Biochemist: Let's start with the two proteins. The target is an anti-sigma factor antagonist from an unclassified Acidobacteriota species.

Target sequence: MSAPLLIRLRSAGDVTILELSGHLVFDEGDRAFREQVTSLVSAGRNRLIVDLKNVSYMDSGGVGGLVAMFLHVVKRGGRLKLLCPSERACRVLTMTQLMSVFEVFPTEEQAIASFGLPAATAAALPMKPGKPIGA

The binder is a 65-residue minibinder.

Starting design: MNKEERKEKELEELVRKFVEFLKKAVERGEDVDKEEIESSLDEIFKLFEEQEAEEREEERKRKRR

The predicted pose of the binder on its target:
């Protein structure tokens, strides 16, 4: 019997942080995670950070659940991003090259900031159709 | 081309196709059944574990020589 997955929720404004601890593996942990994400999205919270700091093991079922929930959130106009403090801690993401699909951050501050900062580099064209008040 | 090189290229291709599939699903705003995702990942995990096991066995053989 594998260790249970524990999920703690925190919020920073309209961003919800899911702190996972234990094993994200087929069936019990994976199901608990998927149920939590689905519930949050149904409640209108679709800006999510999944904190993998304390996840000690993931199998293909657990990673599959993570990917499925990412797609589920994106389909509903949201974003599910990952907080992973080191590649060693999240070796599975490196092995599967999922780092190129997810937005992955090494710190919670960076992950939260990513939701509050629009893509500033996309505005590299200095076009000002009108002068902003207070600039 | 030897067997190890062929397996390595097979793994790389599987991972590449998986990631491209996911990027298309993101682009189109599509859900995908978890079982379909898991099936692809099972194959990738299996090949990766086989590659690691073969590397450790070869390392043991070299040390005994």
């Amino acid at each position: 019997m594998s260790a249970p997955l524990l999920i703690r929720l925190r919020s920073a404004g309209d961003v919800t942080i899911l702190e996972l601890s234990g094993h994200l593996v087929f069936d019990e942990g994976d199901r608990a995670f998927r149920e939590q994400v689905t519930s949050l999205v149904s409640a209108g919270r679709n800006r999510l950070i999944v904190d993998l700091k304390n996840v000690s093991y993931m199998d293909s079922g657990g990673v599959g659940g993570l990917v499925a929930m990412f797609l589920h959130v994106v389909k509903r106009g949201g974003r599910l991003k990952l907080l992973c403090p080191s590649e060693r801690a999240c070796r599975v993401l490196t092995m599967t090259q999922l780092m190129s699909v997810f937005e992955v951050f090494p710190t919670e501050e960076q992950a939260i900031a990513s939701f509050g900062l629009p893509a500033a580099t996309a505005a590299a064209l200095p076009m000002k159709p009108g002068k902003p008040i207070g600039a | 081309m030897n067997k190890e090189e062929r397996k390595e290229k097979e793994l790389e291709e599987l991972v590449r196709k998986f990631v491209e599939f996911l990027k298309k699903a993101v682009e189109r705003g599509e859900d995908v059944d978890k079982e379909e995702i898991e099936s692809s990942l099972d194959e990738i995990f299996k090949l990766f574990e086989e590659q690691e096991a073969e590397e450790r066995e070869e390392e043991r053989k070299r040390k005994r020589r």

How does it sit?

Structural biologist: Two binder helices joined by a loop lie across a largely helical face of the target. From helix 1, Val15 and Val19 meet target Gln97, Phe18 meets Leu98, Leu22 meets Val67 and Val101, and Val26 meets Phe70. In the loop, Asp31 forms a salt bridge with target Lys75. From helix 2, Lys34 pairs with Asp30 but sits near the like-charged Arg34, Leu41 rests on Ser60, Val63 and Thr96, and Phe45 on Asp59, Ser60, Val92 and Met95. Nobody has tested any of this at the bench: the structures and the effects we'll discuss are all model predictions.

Biochemist: What's the effect of E30R/L41V on binding to the target? Glu30 is in the binder's loop, Leu41 in helix 2.

Structural biologist: Negative, and strongly so by prediction; the starting design stays the working design. Glu30 only grazes target Leu71 and Lys75, while Leu41 sits against Ser60, Val63 and Thr96. The variant has no reliable modelled placement, so its new contacts can't be read. Arg30 would bring positive charge towards Lys75, which may hurt, but the smaller Val41 could be to blame as well.

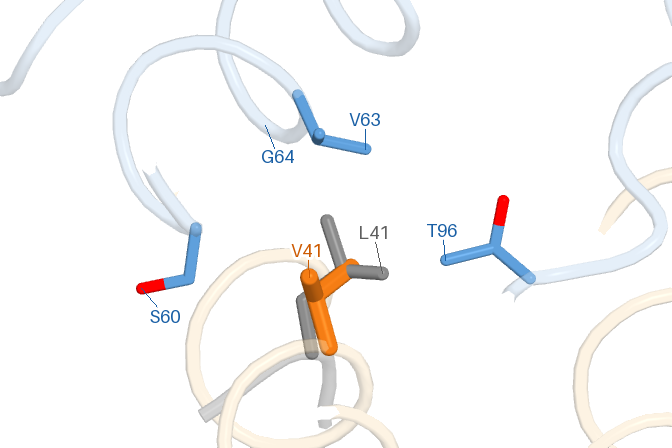
Close-up of L41V, with the old side chain in gray, the new one in orange and target residues Ser60, Val63, Gly64 and Thr96 in blue. Here and below, any dashes link polar atoms that lie close in one sampled model; only those that persist from model to model count as bonds in the text.

Biochemist: D31N/F45Y, then: good idea or bad idea for binding? That's one loop residue and one from helix 2.

Structural biologist: Bad idea; predicted binding drops sharply, and neither mutation is kept. Asp31 has its salt bridge with target Lys75, and Phe45 lies against Asp59, Ser60, Val92 and Met95. Asn31 can't supply the negative charge, which probably matters. Tyr45 keeps the ring but adds a hydroxyl. The pair isn't separated, and the model gives no dependable pose to inspect.

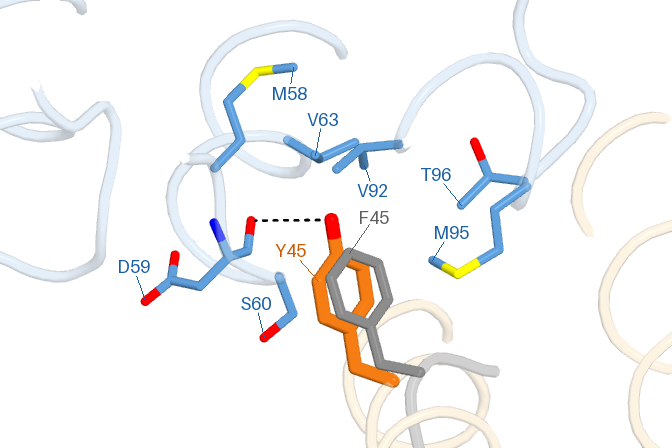
Close-up of F45Y, with target residues Met58, Asp59, Ser60, Val63, Val92, Met95 and Thr96.

Biochemist: Would swapping the working design for the D31E/F48M variant improve our hit against the target? Phe48 is in helix 2, touching target Arg91 and Met95.

Structural biologist: Yes, a predicted improvement, and both mutations are carried forward. Glu31 keeps the bridge to Lys75 and adds one to Arg76, plus a hydrogen bond and contact with His72. Met48 keeps Met95 but leaves Arg91, and Phe45 also lets go of Met95. The longer acid reaching two positive residues is the likeliest gain, though Met48 came with it.

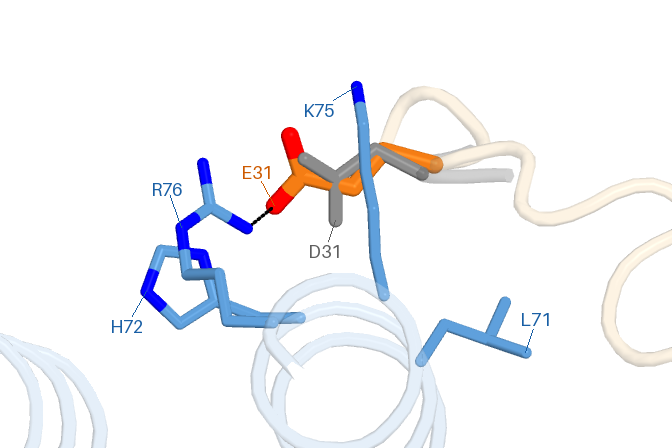
Close-up of D31E, with target residues Leu71, His72, Lys75 and Arg76.

Biochemist: Classify the effect of F18Y/F45Q on interface affinity: enhancing, neutral, or detrimental?

Structural biologist: Detrimental, by a wide margin in the predictions, so the working design is unchanged. In it, Phe18 of helix 1 touches target Leu98, and Phe45 covers Asp59, Ser60, Val63 and Val92. Gln45 swaps an aromatic ring for a polar amide, a poor match for the two valines. Tyr18 may contribute too, and there is no trustworthy pose to settle it.

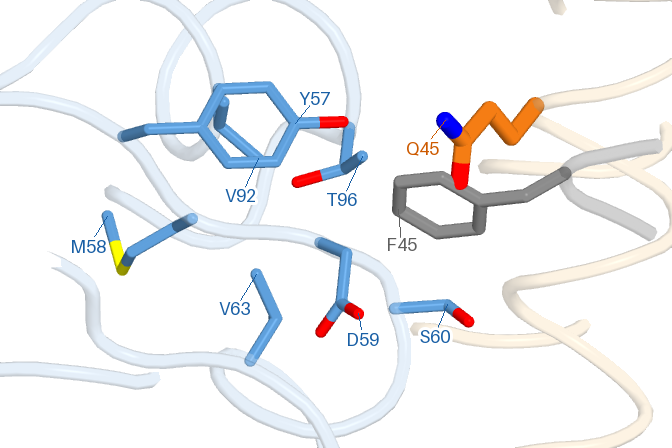
Close-up of F45Q, with target residues Tyr57, Met58, Asp59, Ser60, Val63, Val92 and Thr96.

Biochemist: Would V19T/E38R be considered an affinity-maturing change? Val19 is in helix 1, Glu38 in helix 2.

Structural biologist: No, it's predicted to erode affinity badly, and neither mutation stays. Val19 rests on target Gln97 and Glu38 on Gly61. Thr19 is more polar than valine, which may cost nonpolar contact, while Arg38 reverses a charge. With the modelled placement lost, those modest contacts don't explain so large a fall.

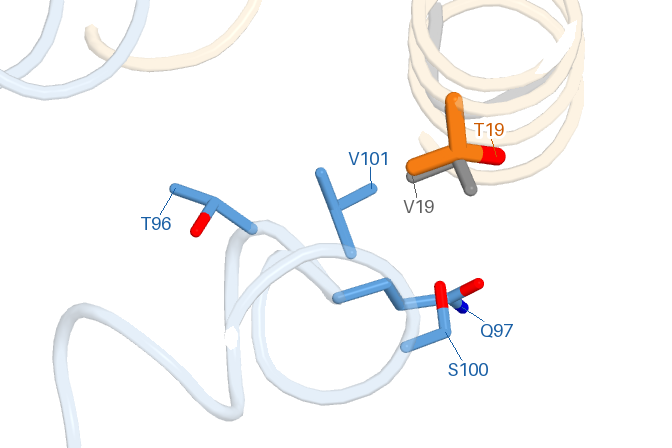
Close-up of V19T, with target residues Thr96, Gln97, Ser100 and Val101.

Biochemist: Is binding to the target enhanced by the E30D/E31K variant? Both residues are in the loop.

Structural biologist: No, it's greatly diminished in the predictions, and the working design keeps both glutamates. Glu31 is the one bridging target Lys75 and Arg76; Glu30 only brushes Leu71. Lys31 would place positive charge beside two positive residues, so repulsion is a reasonable inference. Asp30 merely shortens an acid, but its share isn't isolated, and the new interface isn't modelled reliably.

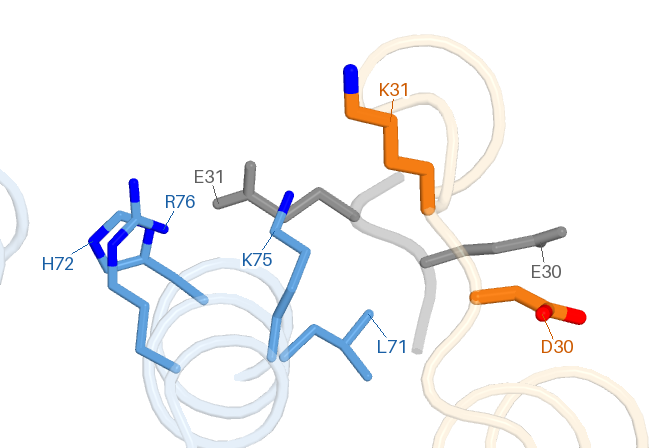
Close-up of E31K and E30D, with target residues Leu71, His72, Lys75 and Arg76.

Biochemist: What's the effect of V26F/L41A on binding to the target?

Structural biologist: Negative, with a large predicted loss; Val26 and Leu41 remain. Val26, near the end of helix 1, meets target Phe70, and Leu41 meets Ser60 and Val63. Ala41 gives up much of leucine's nonpolar surface, a plausible cost. Phe26 is far bulkier than valine and could be at fault instead. No usable pose tells us which.

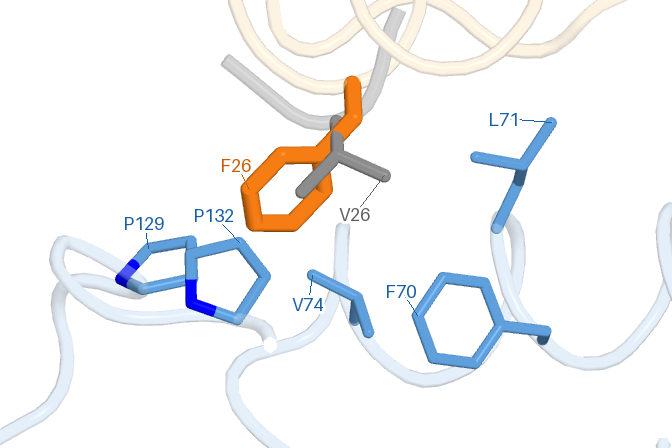
Close-up of V26F, with target residues Phe70, Leu71, Val74, Pro129 and Pro132.

Biochemist: And G29A/E52F: good idea or bad idea for binding? Gly29 is in the loop, Glu52 far along helix 2.

Structural biologist: Neither, really. Predicted binding holds about steady, and the working design stays as it is. Ala29 grazes target Val74 and Lys75, where Gly29 grazed only Lys75. Glu52 has no lasting contact in the working design, and Phe52 just brushes Arg91. Phe18 loses its touch on Leu98. Both sites lie at the margins, which probably explains the small effect.

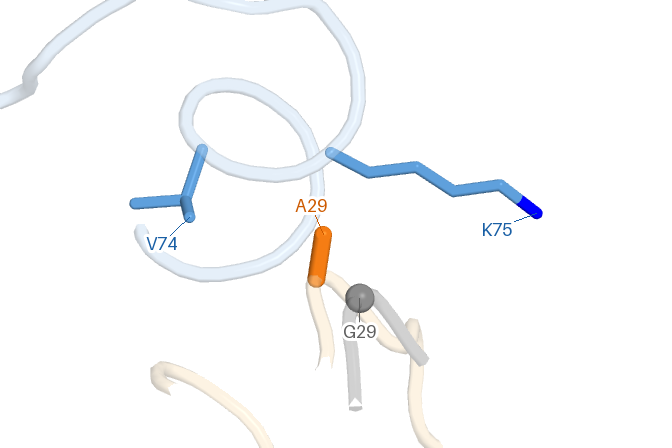
Close-up of G29A, with target residues Val74 and Lys75.

Biochemist: Would swapping the working design for the E38M/I44V variant improve our hit? Both are in helix 2.

Structural biologist: No, a predicted setback, though not a collapse; neither is adopted. Met38 actually touches more of the target, adding Phe26 and Ser60 to Gly61. Val44, like Ile44, only skims Thr96. The contacts don't explain the loss, and a longer contact list clearly doesn't guarantee a better prediction.

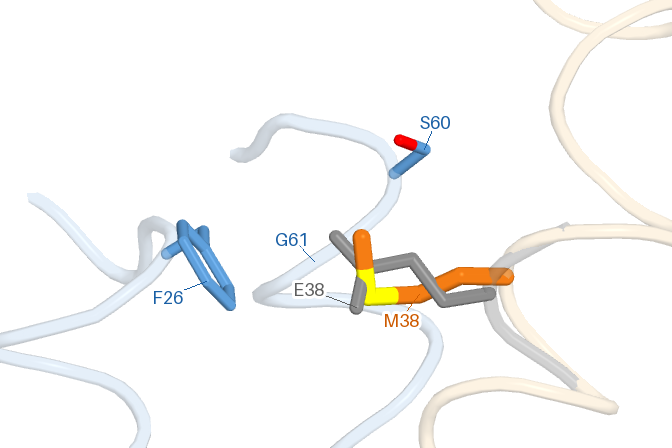
Close-up of E38M, with target residues Phe26, Ser60 and Gly61.

Biochemist: Classify L22M/M48F for interface affinity: enhancing, neutral, or detrimental? It would put phenylalanine back at 48.

Structural biologist: Detrimental, by a plain predicted margin, so Leu22 and Met48 stay. Met22 touches target Val67, Leu71 and Val101, where Leu22 holds only Val67. Phe48 still meets Met95, and Phe45 and Ile44 now reach it too. Against that, Lys23 loses Ser100 and Val101. Whether that loss outweighs the gains is unclear from the contacts.

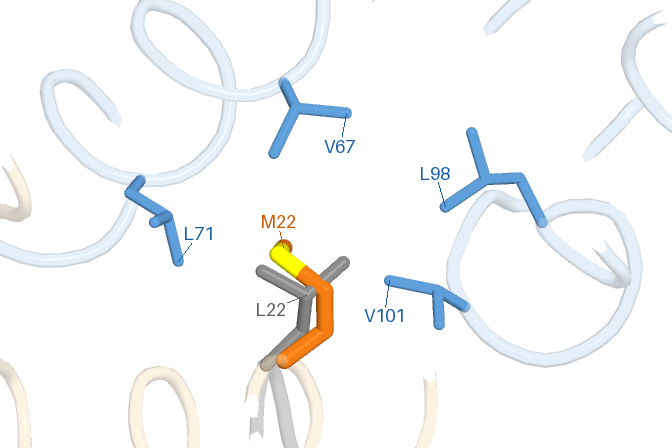
Close-up of L22M, with target residues Val67, Leu71, Leu98 and Val101.

Biochemist: Would F18W/D42H count as an affinity-maturing change?

Structural biologist: No, affinity is predicted to erode heavily, and the working design keeps Phe18 and Asp42. Phe18 sits on target Leu98, while Asp42 in helix 2 hydrogen-bonds to Ser60. Trp18 is a larger aromatic that may not fit, and His42 replaces the acid. Either might be responsible, and the model offers no firm placement for the variant.

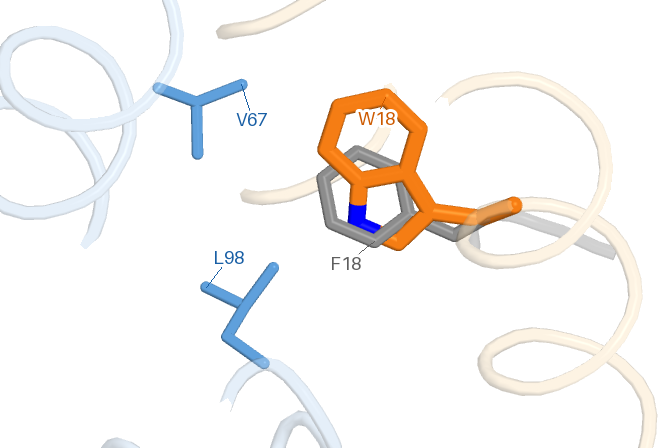
Close-up of F18W, with target residues Val67 and Leu98.

Biochemist: Is binding enhanced by the E31L/M48Y variant?

Structural biologist: No, it's predicted to be much diminished, and neither mutation is kept. Leu31 has no charge to offer target Lys75 and Arg76, so losing those salt bridges is a likely cost. Tyr48 replaces the flexible Met48 beside Met95 with a polar-tipped ring, and its share is unknown. The variant's pose is too uncertain to read.

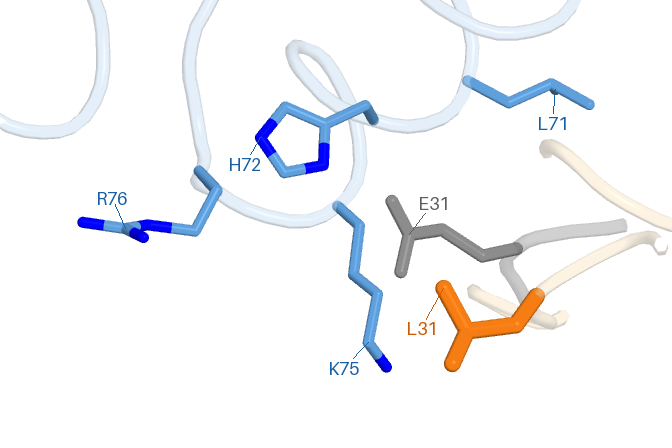
Close-up of E31L, with target residues Leu71, His72, Lys75 and Arg76.

Biochemist: What does V19T/F45H do to binding?

Structural biologist: Negative, again a large predicted drop, so Val19 and Phe45 stay. His45 is aromatic but more polar than phenylalanine, which probably suits target Val63 and Val92 less well. Thr19, facing Gln97, is present as well, so the blame is shared. There's no dependable model of the new contacts.

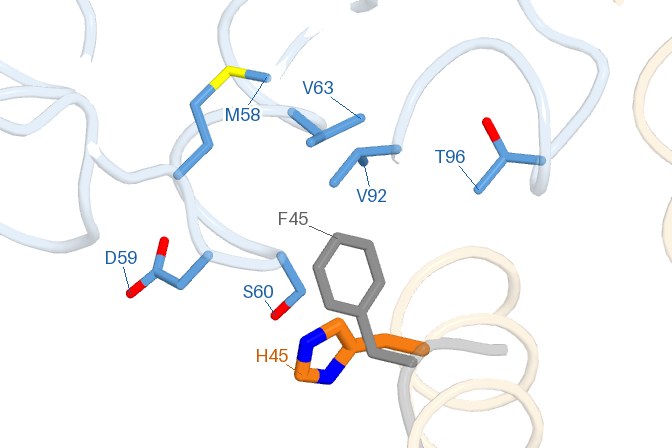
Close-up of F45H, with target residues Met58, Asp59, Ser60, Val63, Val92 and Thr96.

Biochemist: V26S/L41I: good idea or bad idea for binding?

Structural biologist: Bad idea; predicted binding drops, though the pose survives. The working design is unchanged. Ser26 still meets target Phe70, Ile41 still meets Ser60 and Val63, and Phe45 even gains Thr96. So the contact list doesn't show the problem. A polar serine against an aromatic ring is one possible cause; leucine's changed shape at 41 is another.

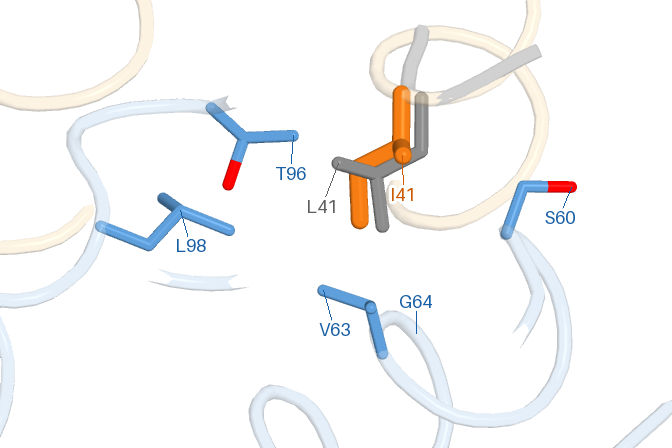
Close-up of L41I, with target residues Ser60, Val63, Gly64, Thr96 and Leu98.

Biochemist: Would swapping the working design for the K34F/E38K variant improve our hit? These are neighbouring turns of helix 2.

Structural biologist: Yes, a predicted improvement, and both are carried forward. Lys34 gives up its bridge to target Asp30 and a hydrogen bond to the backbone of Gly61, but also its closeness to Arg34. Phe34 instead spreads over Phe26, Arg34, Gly61, Gly64, Gly65 and Ala68. Lys38 touches Phe26 as well as Gly61. The broad nonpolar contact of Phe34 likely helps, though the two weren't tried apart.

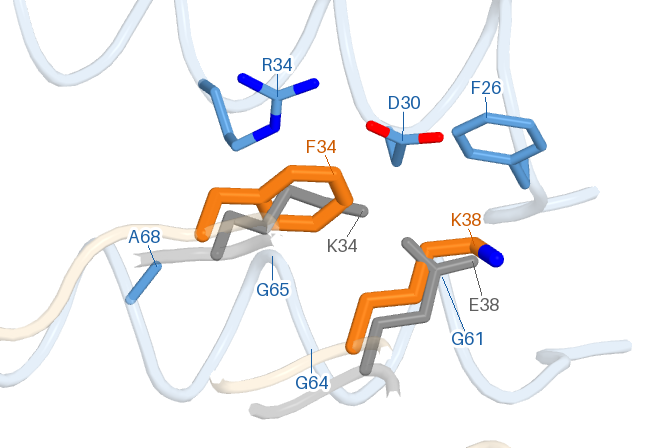
Close-up of K34F and E38K, with target residues Phe26, Asp30, Arg34, Gly61, Gly64, Gly65 and Ala68.

Biochemist: Classify V15I/V26A, both in helix 1: enhancing, neutral, or detrimental?

Structural biologist: Enhancing, according to the predictions, and both join the working design. Ile15 keeps target Thr96 and Gln97, and Ala26 keeps Phe70. Met48 also picks up Thr96. Ile15 offers a little more nonpolar surface, which may help, but the contacts barely change and don't assign the credit.

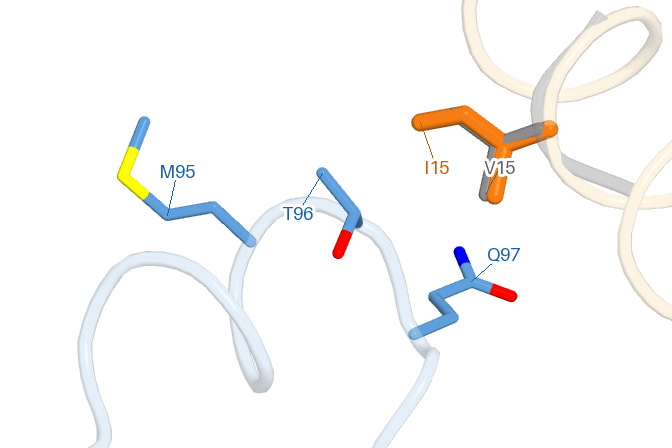
Close-up of V15I, with target residues Met95, Thr96 and Gln97.

Biochemist: Would L22P/F34G be an affinity-maturing change?

Structural biologist: No, it's predicted to erode affinity severely, and both are dropped. Gly34 has no side chain to cover the target, and only a faint touch on Ala68 remains. Pro22 still meets Val67 and adds Val101, but proline tends to disrupt helices. New contacts elsewhere, including a Glu52 salt bridge with Arg91, don't make up for it.

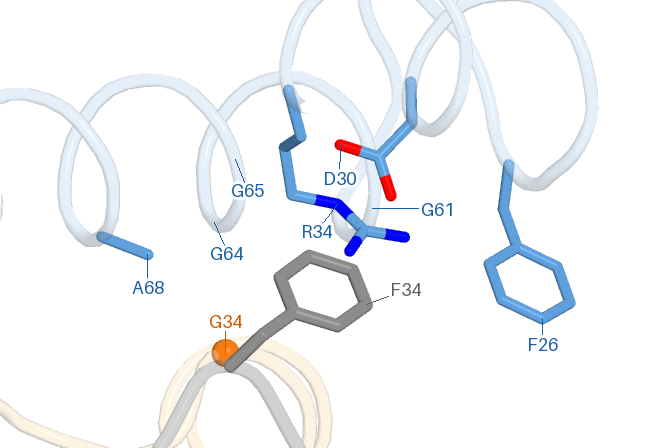
Close-up of F34G, with target residues Phe26, Asp30, Arg34, Gly61, Gly64, Gly65 and Ala68.

Biochemist: Is binding enhanced by the A25S/G29A variant?

Structural biologist: No, it's essentially unaltered by prediction, so the working design stands. Ser25 keeps Ala25's contact with target Leu71, and Ala29 only grazes Val74 and Lys75. Both changes are small, in keeping with the flat result.

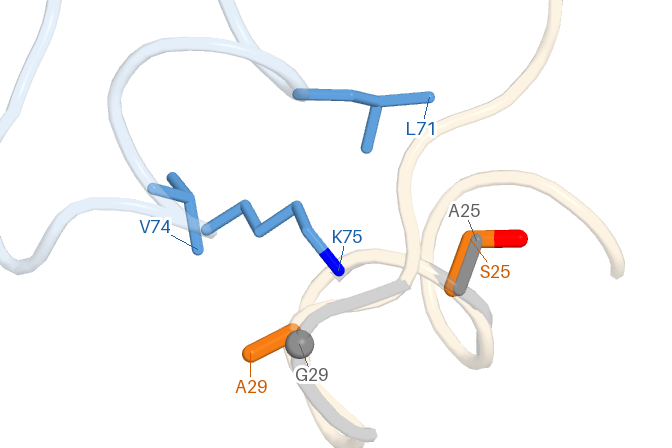
Close-up of A25S and G29A, with target residues Leu71, Val74 and Lys75.

Biochemist: So which design comes out on top?

Structural biologist: The one carrying D31E/F48M, K34F/E38K and V15I/V26A, predicted to be far better than the start.

Final design: MNKEERKEKELEELIRKFVEFLKKAAERGEEVDFEEIKSSLDEIFKLMEEQEAEEREEERKRKRR

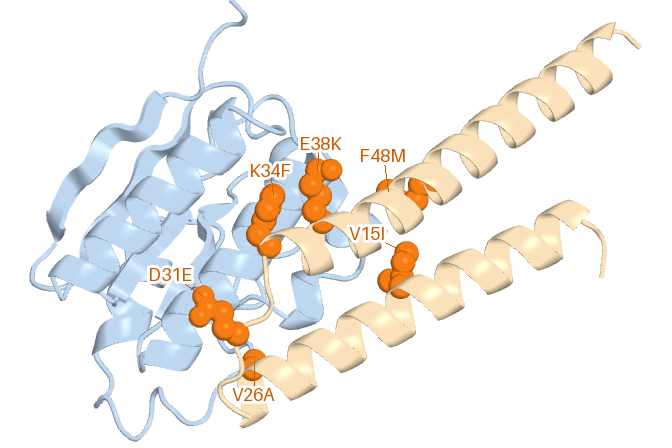
The whole final complex, with the target in pale blue, the binder in pale orange and the side chains that differ from the start as orange spheres.

Biochemist: What does this target want from a binder?

Structural biologist: The predictions favor an acid at binder position 31, facing target Lys75 and Arg76. Glutamate is the best seen, and the amide, lysine and leucine all came with steep losses, though always alongside another mutation. They also favor a large nonpolar residue at 34, over Phe26, the glycines and Ala68.

Keep phenylalanine at 45: tyrosine, glutamine and histidine all accompanied large drops. Leucine at 41 looks best too, since valine, alanine and isoleucine each came with a loss. Phe18, Val19 and Leu22 are safest left alone, though their replacements were never isolated.

At 26, alanine sat in an improved design, whereas phenylalanine and serine sat in weaker ones. Position 38 is less clear: lysine arrived with Phe34, while arginine and methionine came in poorer pairs, so charge alone isn't the rule. Methionine at 48 is favored, but only tentatively. Gly29 tolerates alanine with little effect.

Above all, avoid positive charge near Lys75 and Arg76, and polar replacements for Phe45. Don't judge a mutation by its number of contacts alone.